# Fitting a helical minibinder to an iron-containing alcohol dehydrogenase

How do you cover a long, greasy patch of protein without stranding the polar groups scattered through it? That was the chemical problem at this site on the iron-containing alcohol dehydrogenase from Megamonas funiformis, where helices, strands and loops mixed hydrocarbon with charges and backbone hydrogen-bonding groups.

The target sequence: MSQQVYLPSYSIGEDVYKRVPQICSNYGKTAIVIGGEISLSKVKDKLLTAMKGTDIKLLDFIWYRGNATRENIERLKNMKTVQMADMIFAVGGGKSMDTCKALADMLKKPVFTFPTIASNCAPVTALCILYGKDKVEFYDAQKPAIHCFIDTKIISNAPIKYLRAGIGDALSKQYEVCFNTRGLKLL

The starting binder, 63 residues long: MIEKLIQLIKKLIQLLKEFDNDDDDDDKRELRKKLIKTLFTIQFELYEFFYYYYNDDDDDDDD

Here is the predicted structure of the unmutated complex.
Amino acid sequence: MSQQVYLPSYSIGEDVYKRVPQICSNYGKTAIVIGGEISLSKVKDKLLTAMKGTDIKLLDFIWYRGNATRENIERLKNMKTVQMADMIFAVGGGKSMDTCKALADMLKKPVFTFPTIASNCAPVTALCILYGKDKVEFYDAQKPAIHCFIDTKIISNAPIKYLRAGIGDALSKQYEVCFNTRGLKLL
Amino acid sequence: MIEKLIQLIKKLIQLLKEFDNDDDDDDKRELRKKLIKTLFTIQFELYEFFYYYYNDDDDDDDD
Repeated sequence: MSQQVYLPSYSIGEDVYKRVPQICSNYGKTAIVIGGEISLSKVKDKLLTAMKGTDIKLLDFIWYRGNATRENIERLKNMKTVQMADMIFAVGGGKSMDTCKALADMLKKPVFTFPTIASNCAPVTALCILYGKDKVEFYDAQKPAIHCFIDTKIISNAPIKYLRAGIGDALSKQYEVCFNTRGLKLL
Repeated sequence: MIEKLIQLIKKLIQLLKEFDNDDDDDDKRELRKKLIKTLFTIQFELYEFFYYYYNDDDDDDDD
């Protein structure tokens, strides 16, 4: 059976995690939740509440150990609960997203993103930035995450500097759009 | 599609001006949520635009 590659879809709102069972149920019955310690604590209760009474079981909440490295990805690949999970729930900011997207690509498993800050586009894209001892590696997953769940309450509780950074990142890219479309102007 | 992106960016800039000029904590909380929603919408529109723009560049392989 072949699978068509899609651009990621998304849900935005204050209670979007309640949509997780409906959206994710087509991809399996078990998920592993991977993220940073603080970001996991921010989403855990909402995710568990959203899964209550549904077919989806969260196998565990696992810390990715703080950096997007091949060593941390290999540790995750070798965990029994990760191997047993049908799908990966990536929680946090850019480094946890890149760790989980690369892990999911290597394991050939669907991945869903749950950003807790709005500082960059990692939850959206297929590009993963991995950090080695002396260099940065660009890992290009075959596809982005299937769906991004953007809870505005959770993200709004993060320090404002992360939101300002994300706004700056998005505004810098509008210049590329204007240049590449040869005269479509932004304000 | 391009016009939608431009309008979203104009909205983001206007919301940021309102946020920076507002001193009421409750207004700023609601403005922050609007900023987040608009920003992520822009990020997905940008990814879609560049994804299709790059993929259209592969039409002309010179053999």

Every structure and effect here came from computation, so take them as plausible predictions that no experiment has checked.

The binder's first helix lay along the target's Ile167, Leu171, Gln174 and Val177. Its second made most of the contacts, stretching from the target's Ser156 to Leu7. A script chose the changes, and each step was compared with the parent, meaning the leading design at that moment.

## 1. K33I+L39A

With K33I+L39A, computed binding went down sharply, and the parent stayed. The binder's Lys33 had formed a salt bridge with the target's Glu14, while Leu39, further along the second helix, had rested against the target's Gly166 and Ile167. The variant could not be placed reliably on the target. Losing the charge or shrinking the hydrophobic side chain could each have been responsible.

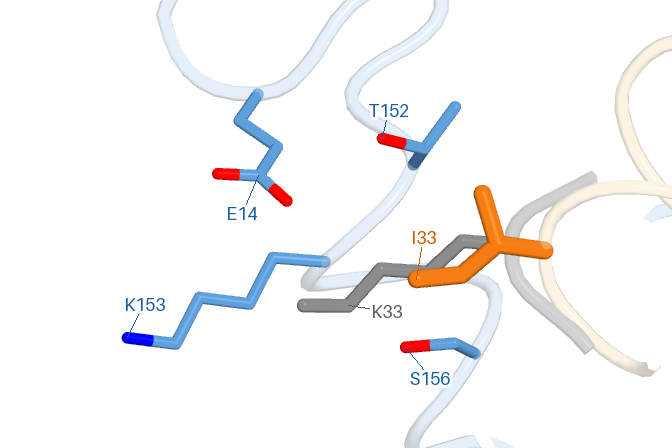
K33I beside the target's Glu14, Thr152, Lys153 and Ser156, with the old side chain in gray, the new one in orange and target residues in blue. These views use one predicted model apiece and draw its polar contacts as dashes; the text goes by what most predictions agree on, which may be fewer bonds.

## 2. L5Y+K37V+F50L

L5Y+K37V+F50L left computed binding about level and was not adopted. In the first helix, Tyr5 kept the target's Val177 and added Gln174. In the second, Val37 met the target's Ile12 as lysine had, and Leu50 exchanged the target's Glu176 for Lys173. The binder shifted, and its Asp20 lost a salt bridge to the target's Arg164, so gains and losses may have cancelled.

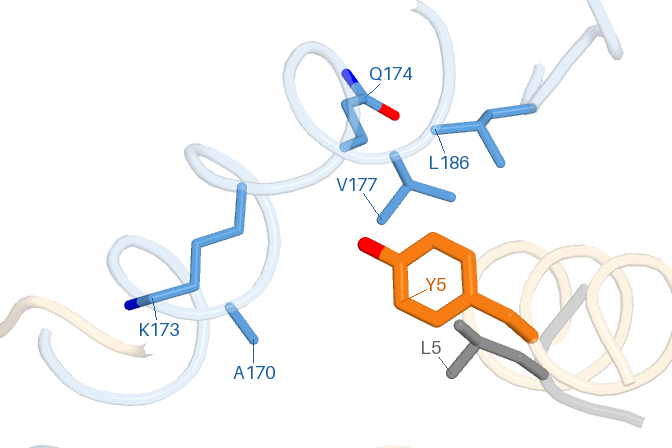
L5Y with the target's Ala170, Lys173, Gln174, Val177 and Leu186.

## 3. L46Q

The single change L46Q was computed to be strongly favorable, and this design became the parent. Leu46, in the second helix, had leaned on the target's Lys173. Glutamine instead made a hydrogen bond to the backbone of the target's Ala170. Elsewhere, the binder's Ile9 reached the target's Leu171, and its Tyr54 bonded to the target's Glu176. The likely lesson was that an amide could satisfy a polar group that leucine could only cover.

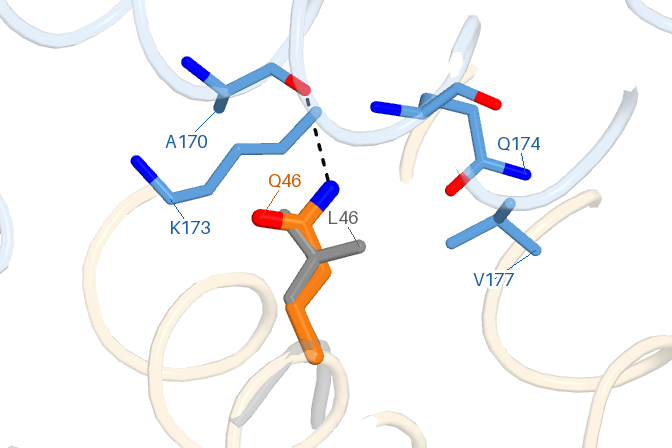
L46Q among the target's Ala170, Lys173, Gln174 and Val177.

## 4. F19W

Computed binding went down with F19W, so the parent kept phenylalanine. Both rings, at the end of the first helix, touched the target's Ile160. With tryptophan, however, the binder's Ile13 left the target's Leu171 and the neighboring Asp20 lost its salt bridge. The larger ring probably nudged the helix without earning a new partner.

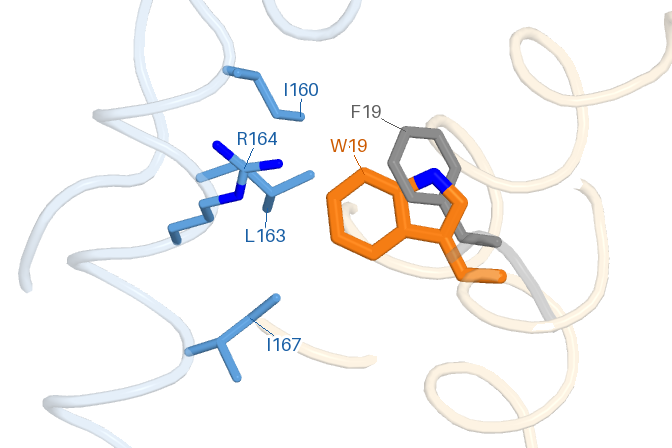
F19W near the target's Ile160, Leu163, Arg164 and Ile167.

## 5. R32Y+K33F

R32Y+K33F proved strongly unfavorable in the computation and was dropped. Early in the second helix, Arg32 had hydrogen-bonded to the backbone of the target's Ser156 and Ala158. Tyrosine kept the Ala158 bond and added contact with Leu163. Phe33 spread across the target's Glu14, Thr152, Lys153 and Ser156, but could form no salt bridge. Leaving Glu14 beside a ring, with its countercharge gone, was a plausible cost, though this pair alone could not establish it.

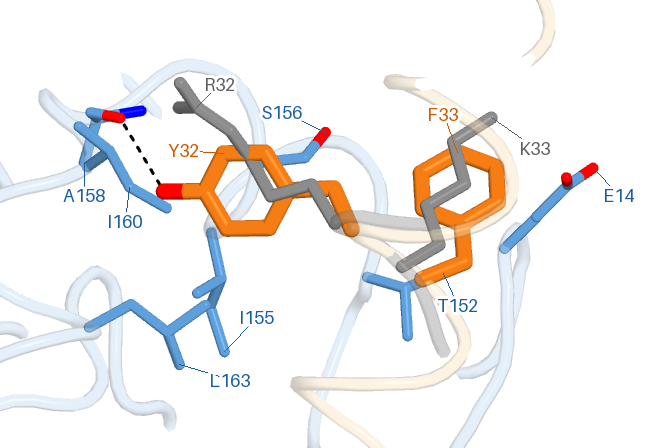
R32Y+K33F with the target's Glu14, Thr152, Ser156, Ala158, Ile160 and Leu163.

## 6. F19Y+Y54D+N55L

For F19Y+Y54D+N55L, computed binding hardly moved, and the parent stood. Tyr19 touched the target's Ile160 just as phenylalanine had, suggesting that a single ring fitted where tryptophan had not. At the end of the second helix, Asp54 gave up the hydrogen bond to the target's Glu176, and position 55 still only grazed the target's Gln3. That bond appeared dispensable, at least in this combination.

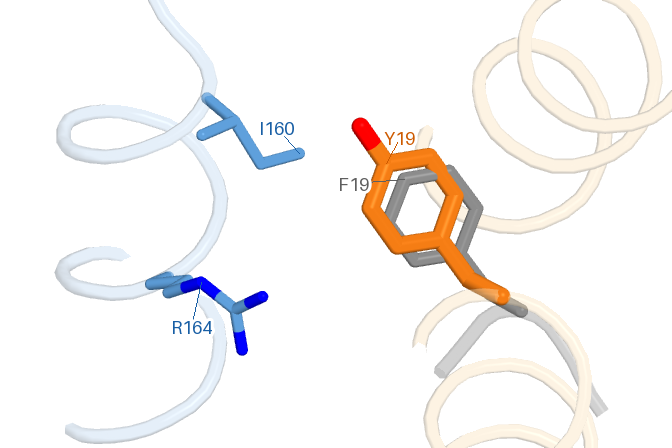
F19Y beside the target's Ile160 and Arg164.

## 7. I2M+I36F

I2M+I36F sent computed binding steeply down and was discarded. The binder's Ile2 had touched the target's Thr181 at one edge of the site, while Ile36 had nestled among the target's Ile155, Ser156 and Leu163. No dependable arrangement emerged for the variant. A rigid ring may have crowded the space around position 36, but the methionine could not be cleared of blame.

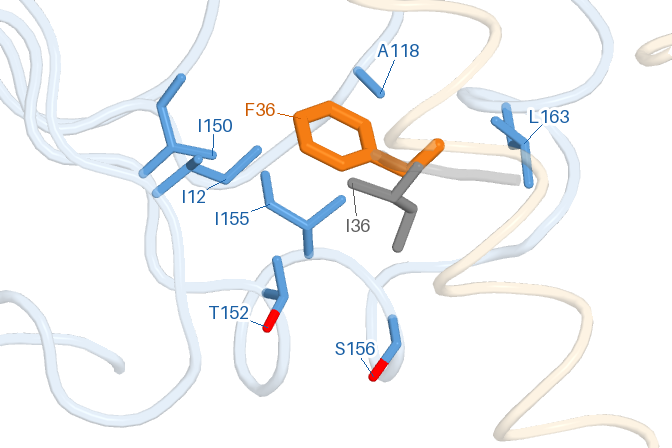
I36F amid the target's Ile12, Ile150, Thr152, Ile155, Ser156 and Leu163.

## 8. L35M

L35M was computed to be neutral, leaving the parent in place. From the second helix, methionine met the target's Leu163 as leucine had, and the binder's Gln46 picked up a hydrogen bond to the target's Gln174. Either of these similarly sized, nonpolar side chains seemed to serve.

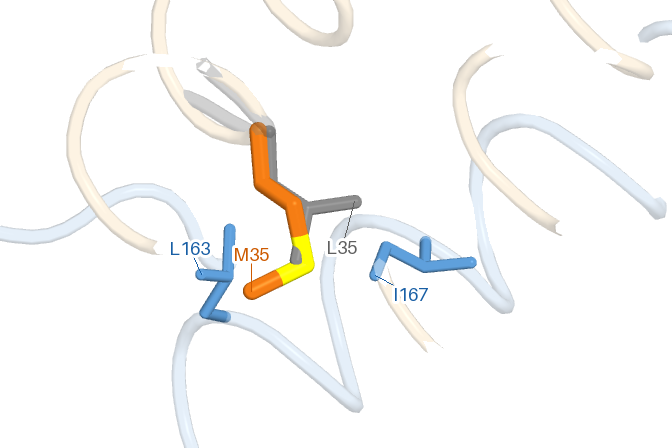
L35M against the target's Leu163 and Ile167.

## 9. R32Y

On its own, R32Y made no real difference to computed binding and was not retained. Tyrosine exchanged arginine's bond to the backbone of the target's Ser156 for one to Pro159, kept the Ala158 bond and reached Leu163. Meanwhile the binder's Ile36 moved from the target's Leu163 to Thr152.

Now think back to step 5, which had the same parent. Since tyrosine alone was tolerated, that large loss pointed to K33F, and probably to the missing salt bridge.

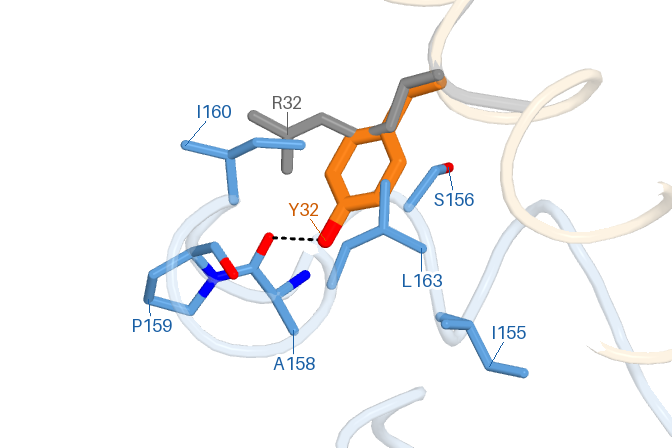
R32Y with the target's Ile155, Ser156, Ala158, Pro159, Ile160 and Leu163.

## 10. T41M+Y47W+Y52W

The combination T41M+Y47W+Y52W was computed to be highly unfavorable and went no further. All three lay in the second helix. Tyr47 had fitted among the target's Leu7, Pro8, Val124, Thr125 and Pro144, whereas tryptophan lost both prolines and gained Ala126. Trp52 let go of the target's Leu7, and position 41 remained marginal beside the target's Tyr10. The binder's Asp20 salt bridge also disappeared. The bigger rings may have fitted these loops poorly, although no change was tested separately.

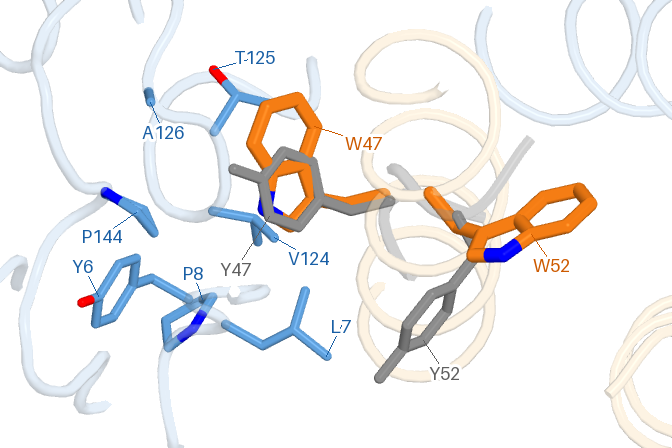
Y47W+Y52W by the target's Tyr6, Leu7, Pro8, Val124, Thr125 and Pro144.

## 11. Y53K

Y53K brought computed binding down, and the parent was kept. Tyr53, late in the second helix, had lain against the target's Asn180, but lysine found no lasting partner. The adjacent Tyr54 also lost its bond to the target's Glu176. Because step 6 had tolerated losing that bond, the missing ring looked the likelier cause.

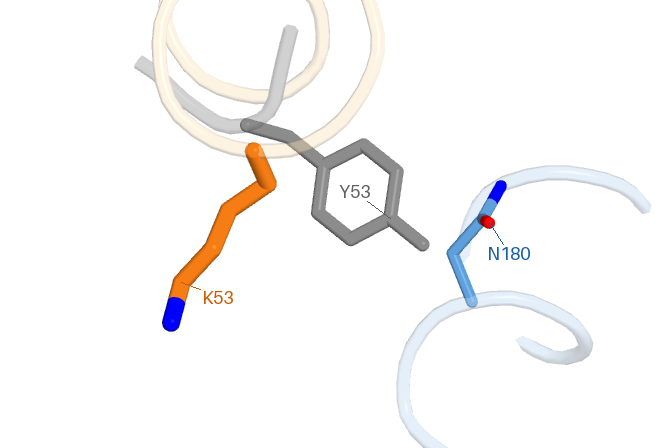
Y53K next to the target's Asn180.

## 12. I9T

Computed binding held steady with I9T, which was not carried forward. In the first helix, isoleucine had touched the target's Leu171 and Gln174, while the smaller, more polar threonine kept only Gln174. An unwelcome approach between the binder's Glu30 and the target's Glu14 also vanished. Either the Leu171 contact mattered little or the reduced repulsion offset its loss.

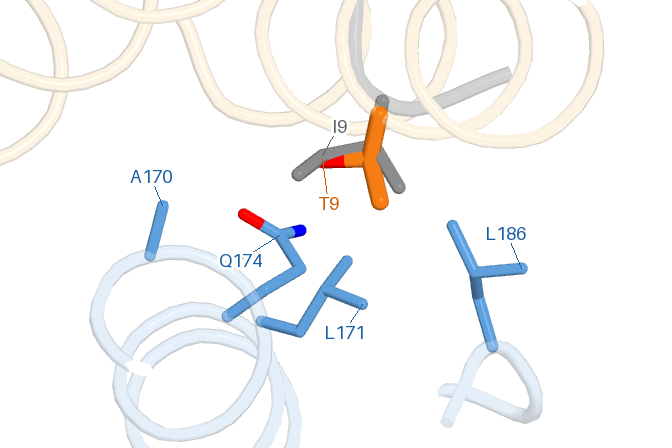
I9T with the target's Ala170, Leu171, Gln174 and Leu186.

## 13. R32Y+K37R+Q43W

With R32Y+K37R+Q43W, computed binding went up, and all three changes entered the new parent. Gln43, midway along the second helix, had touched the target's Cys121 and bonded to the backbone of Asn120. Tryptophan filled a much broader space, lying between the target's loop from Ala118 to Cys121 and its helical Gly166, Asp169 and Ala170. It also hydrogen-bonded to Asp169, presumably through its ring NH.

Tyr32 bonded to the backbone of the target's Ile155, Ala158 and Pro159, and Arg37 kept lysine's contact with the target's Ile12. As R32Y alone had been neutral, tryptophan was an appealing explanation, but the gain belonged to the set.

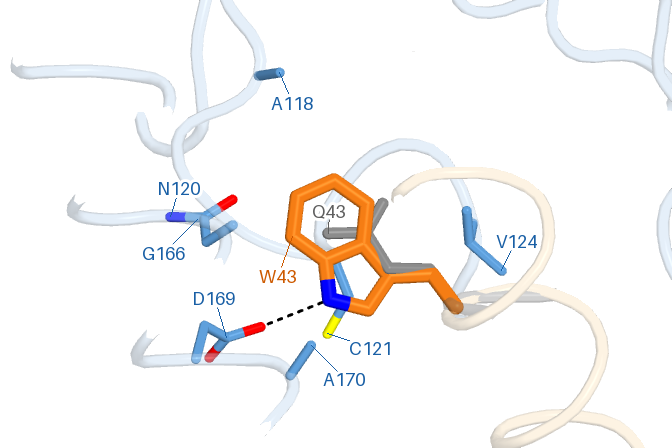
Q43W among the target's Ala118, Asn120, Cys121, Gly166, Asp169 and Ala170.

## 14. R29G+R37K+L39K

R29G+R37K+L39K caused a large fall in computed binding and was rejected. The model could not settle on a bound structure. Glycine removed Arg29's hydrogen bond to the target's Asn157 and may have loosened the binder's second helix. Lys39 put a charge where leucine had faced the target's Gly166 and Ile167, which would be expensive if buried. Restoring Lys37, which earlier parents had carried, seemed the mildest change.

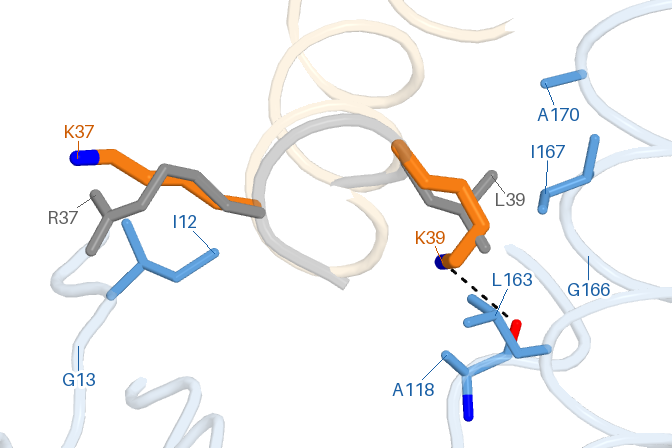
R37K+L39K with the target's Ile12, Gly13, Leu163, Gly166 and Ile167.

## 15. F44V

F44V came out neutral in the computation, so phenylalanine stayed. From the middle of the second helix, valine still reached the target's Pro8, Tyr10 and Val124, though not Cys148. The binder's Phe40, Trp43 and Tyr47 also lost some packing. The contacts did not explain why this cost so little.

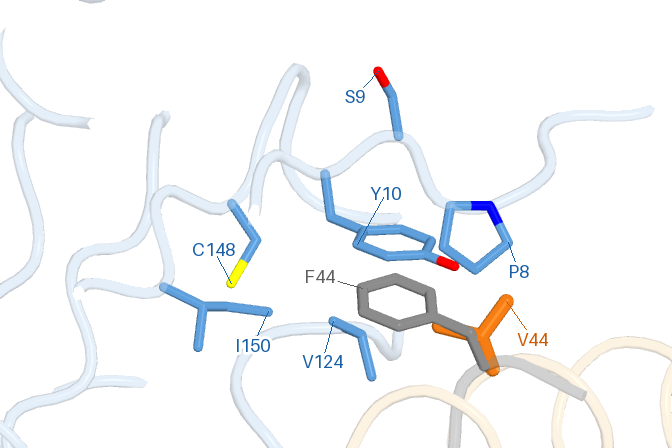
F44V near the target's Pro8, Tyr10, Val124, Cys148 and Ile150.

## 16. L35M+Y51V

L35M+Y51V was computed to be favorable, and both changes were kept. Met35 again met the target's Leu163. Late in the second helix, Val51 preserved tyrosine's contacts with the target's Val5 and Leu7 while giving up a hydrogen bond to the backbone of Tyr6. The binder's Leu5, Lys33 and Phe44 gained the target's Gln174, Lys153 and Ile150, respectively, while its Phe40 lost Ile155.

Perhaps the smaller side chain let the helix settle. L35M had been neutral alone, but on an earlier parent, so valine's role remained an inference.

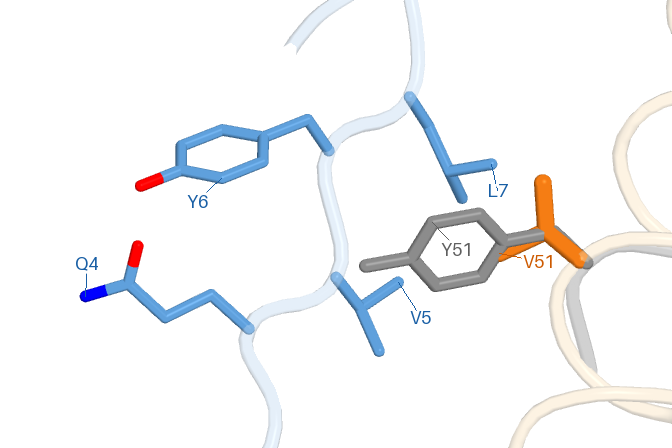
Y51V alongside the target's Gln4, Val5, Tyr6 and Leu7.

## What the predictions favored at this site

The design from step 16 was the best overall. It carried R32Y+L35M+K37R+Q43W+L46Q+Y51V, with a confidently modelled interface and computed binding far above the start.

The final sequence: MIEKLIQLIKKLIQLLKEFDNDDDDDDKRELYKKMIRTLFTIWFEQYEFFVYYYNDDDDDDDD

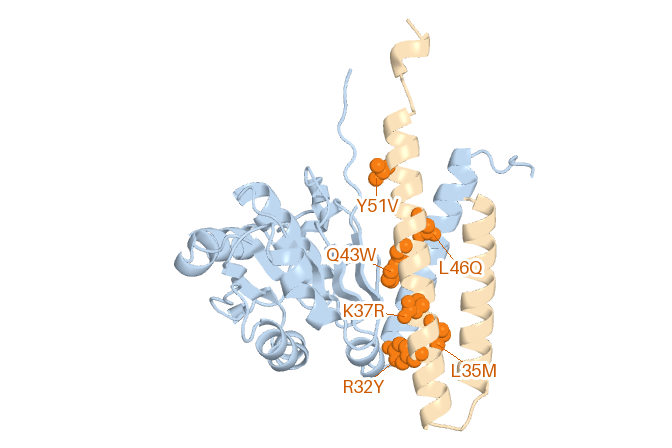
The final complex, with the target in pale blue, the binder in pale orange and the side chains that differ from the start as orange spheres.

The second helix carried most of the interface, and the predictions favored polar groups with specific partners there. The clearest case was the binder's Gln46, bonded to the target's Ala170 backbone and Gln174. The preferred design also paired Trp43 with the target's Asp169 and Lys33 with the target's Glu14.

Around these, the predictions favored moderate nonpolar side chains, with Ile36 and Leu39 facing the target's Ile155 and Gly166, and Val51 beside its Leu7. Aromatic rings remained at binder positions 40, 47 and 53, while positions 9, 32, 35 and 44 each tolerated an alternative.

The changes to avoid, by these predictions, were tryptophan at 19, lysine at 53 and loss of the positive charge at 33. Shrinking or charging Leu39 and enlarging Ile36, Tyr47 or Tyr52 were also suspect, though tested only in combinations. Extra bulk looked most promising where the target offered both room and a polar partner.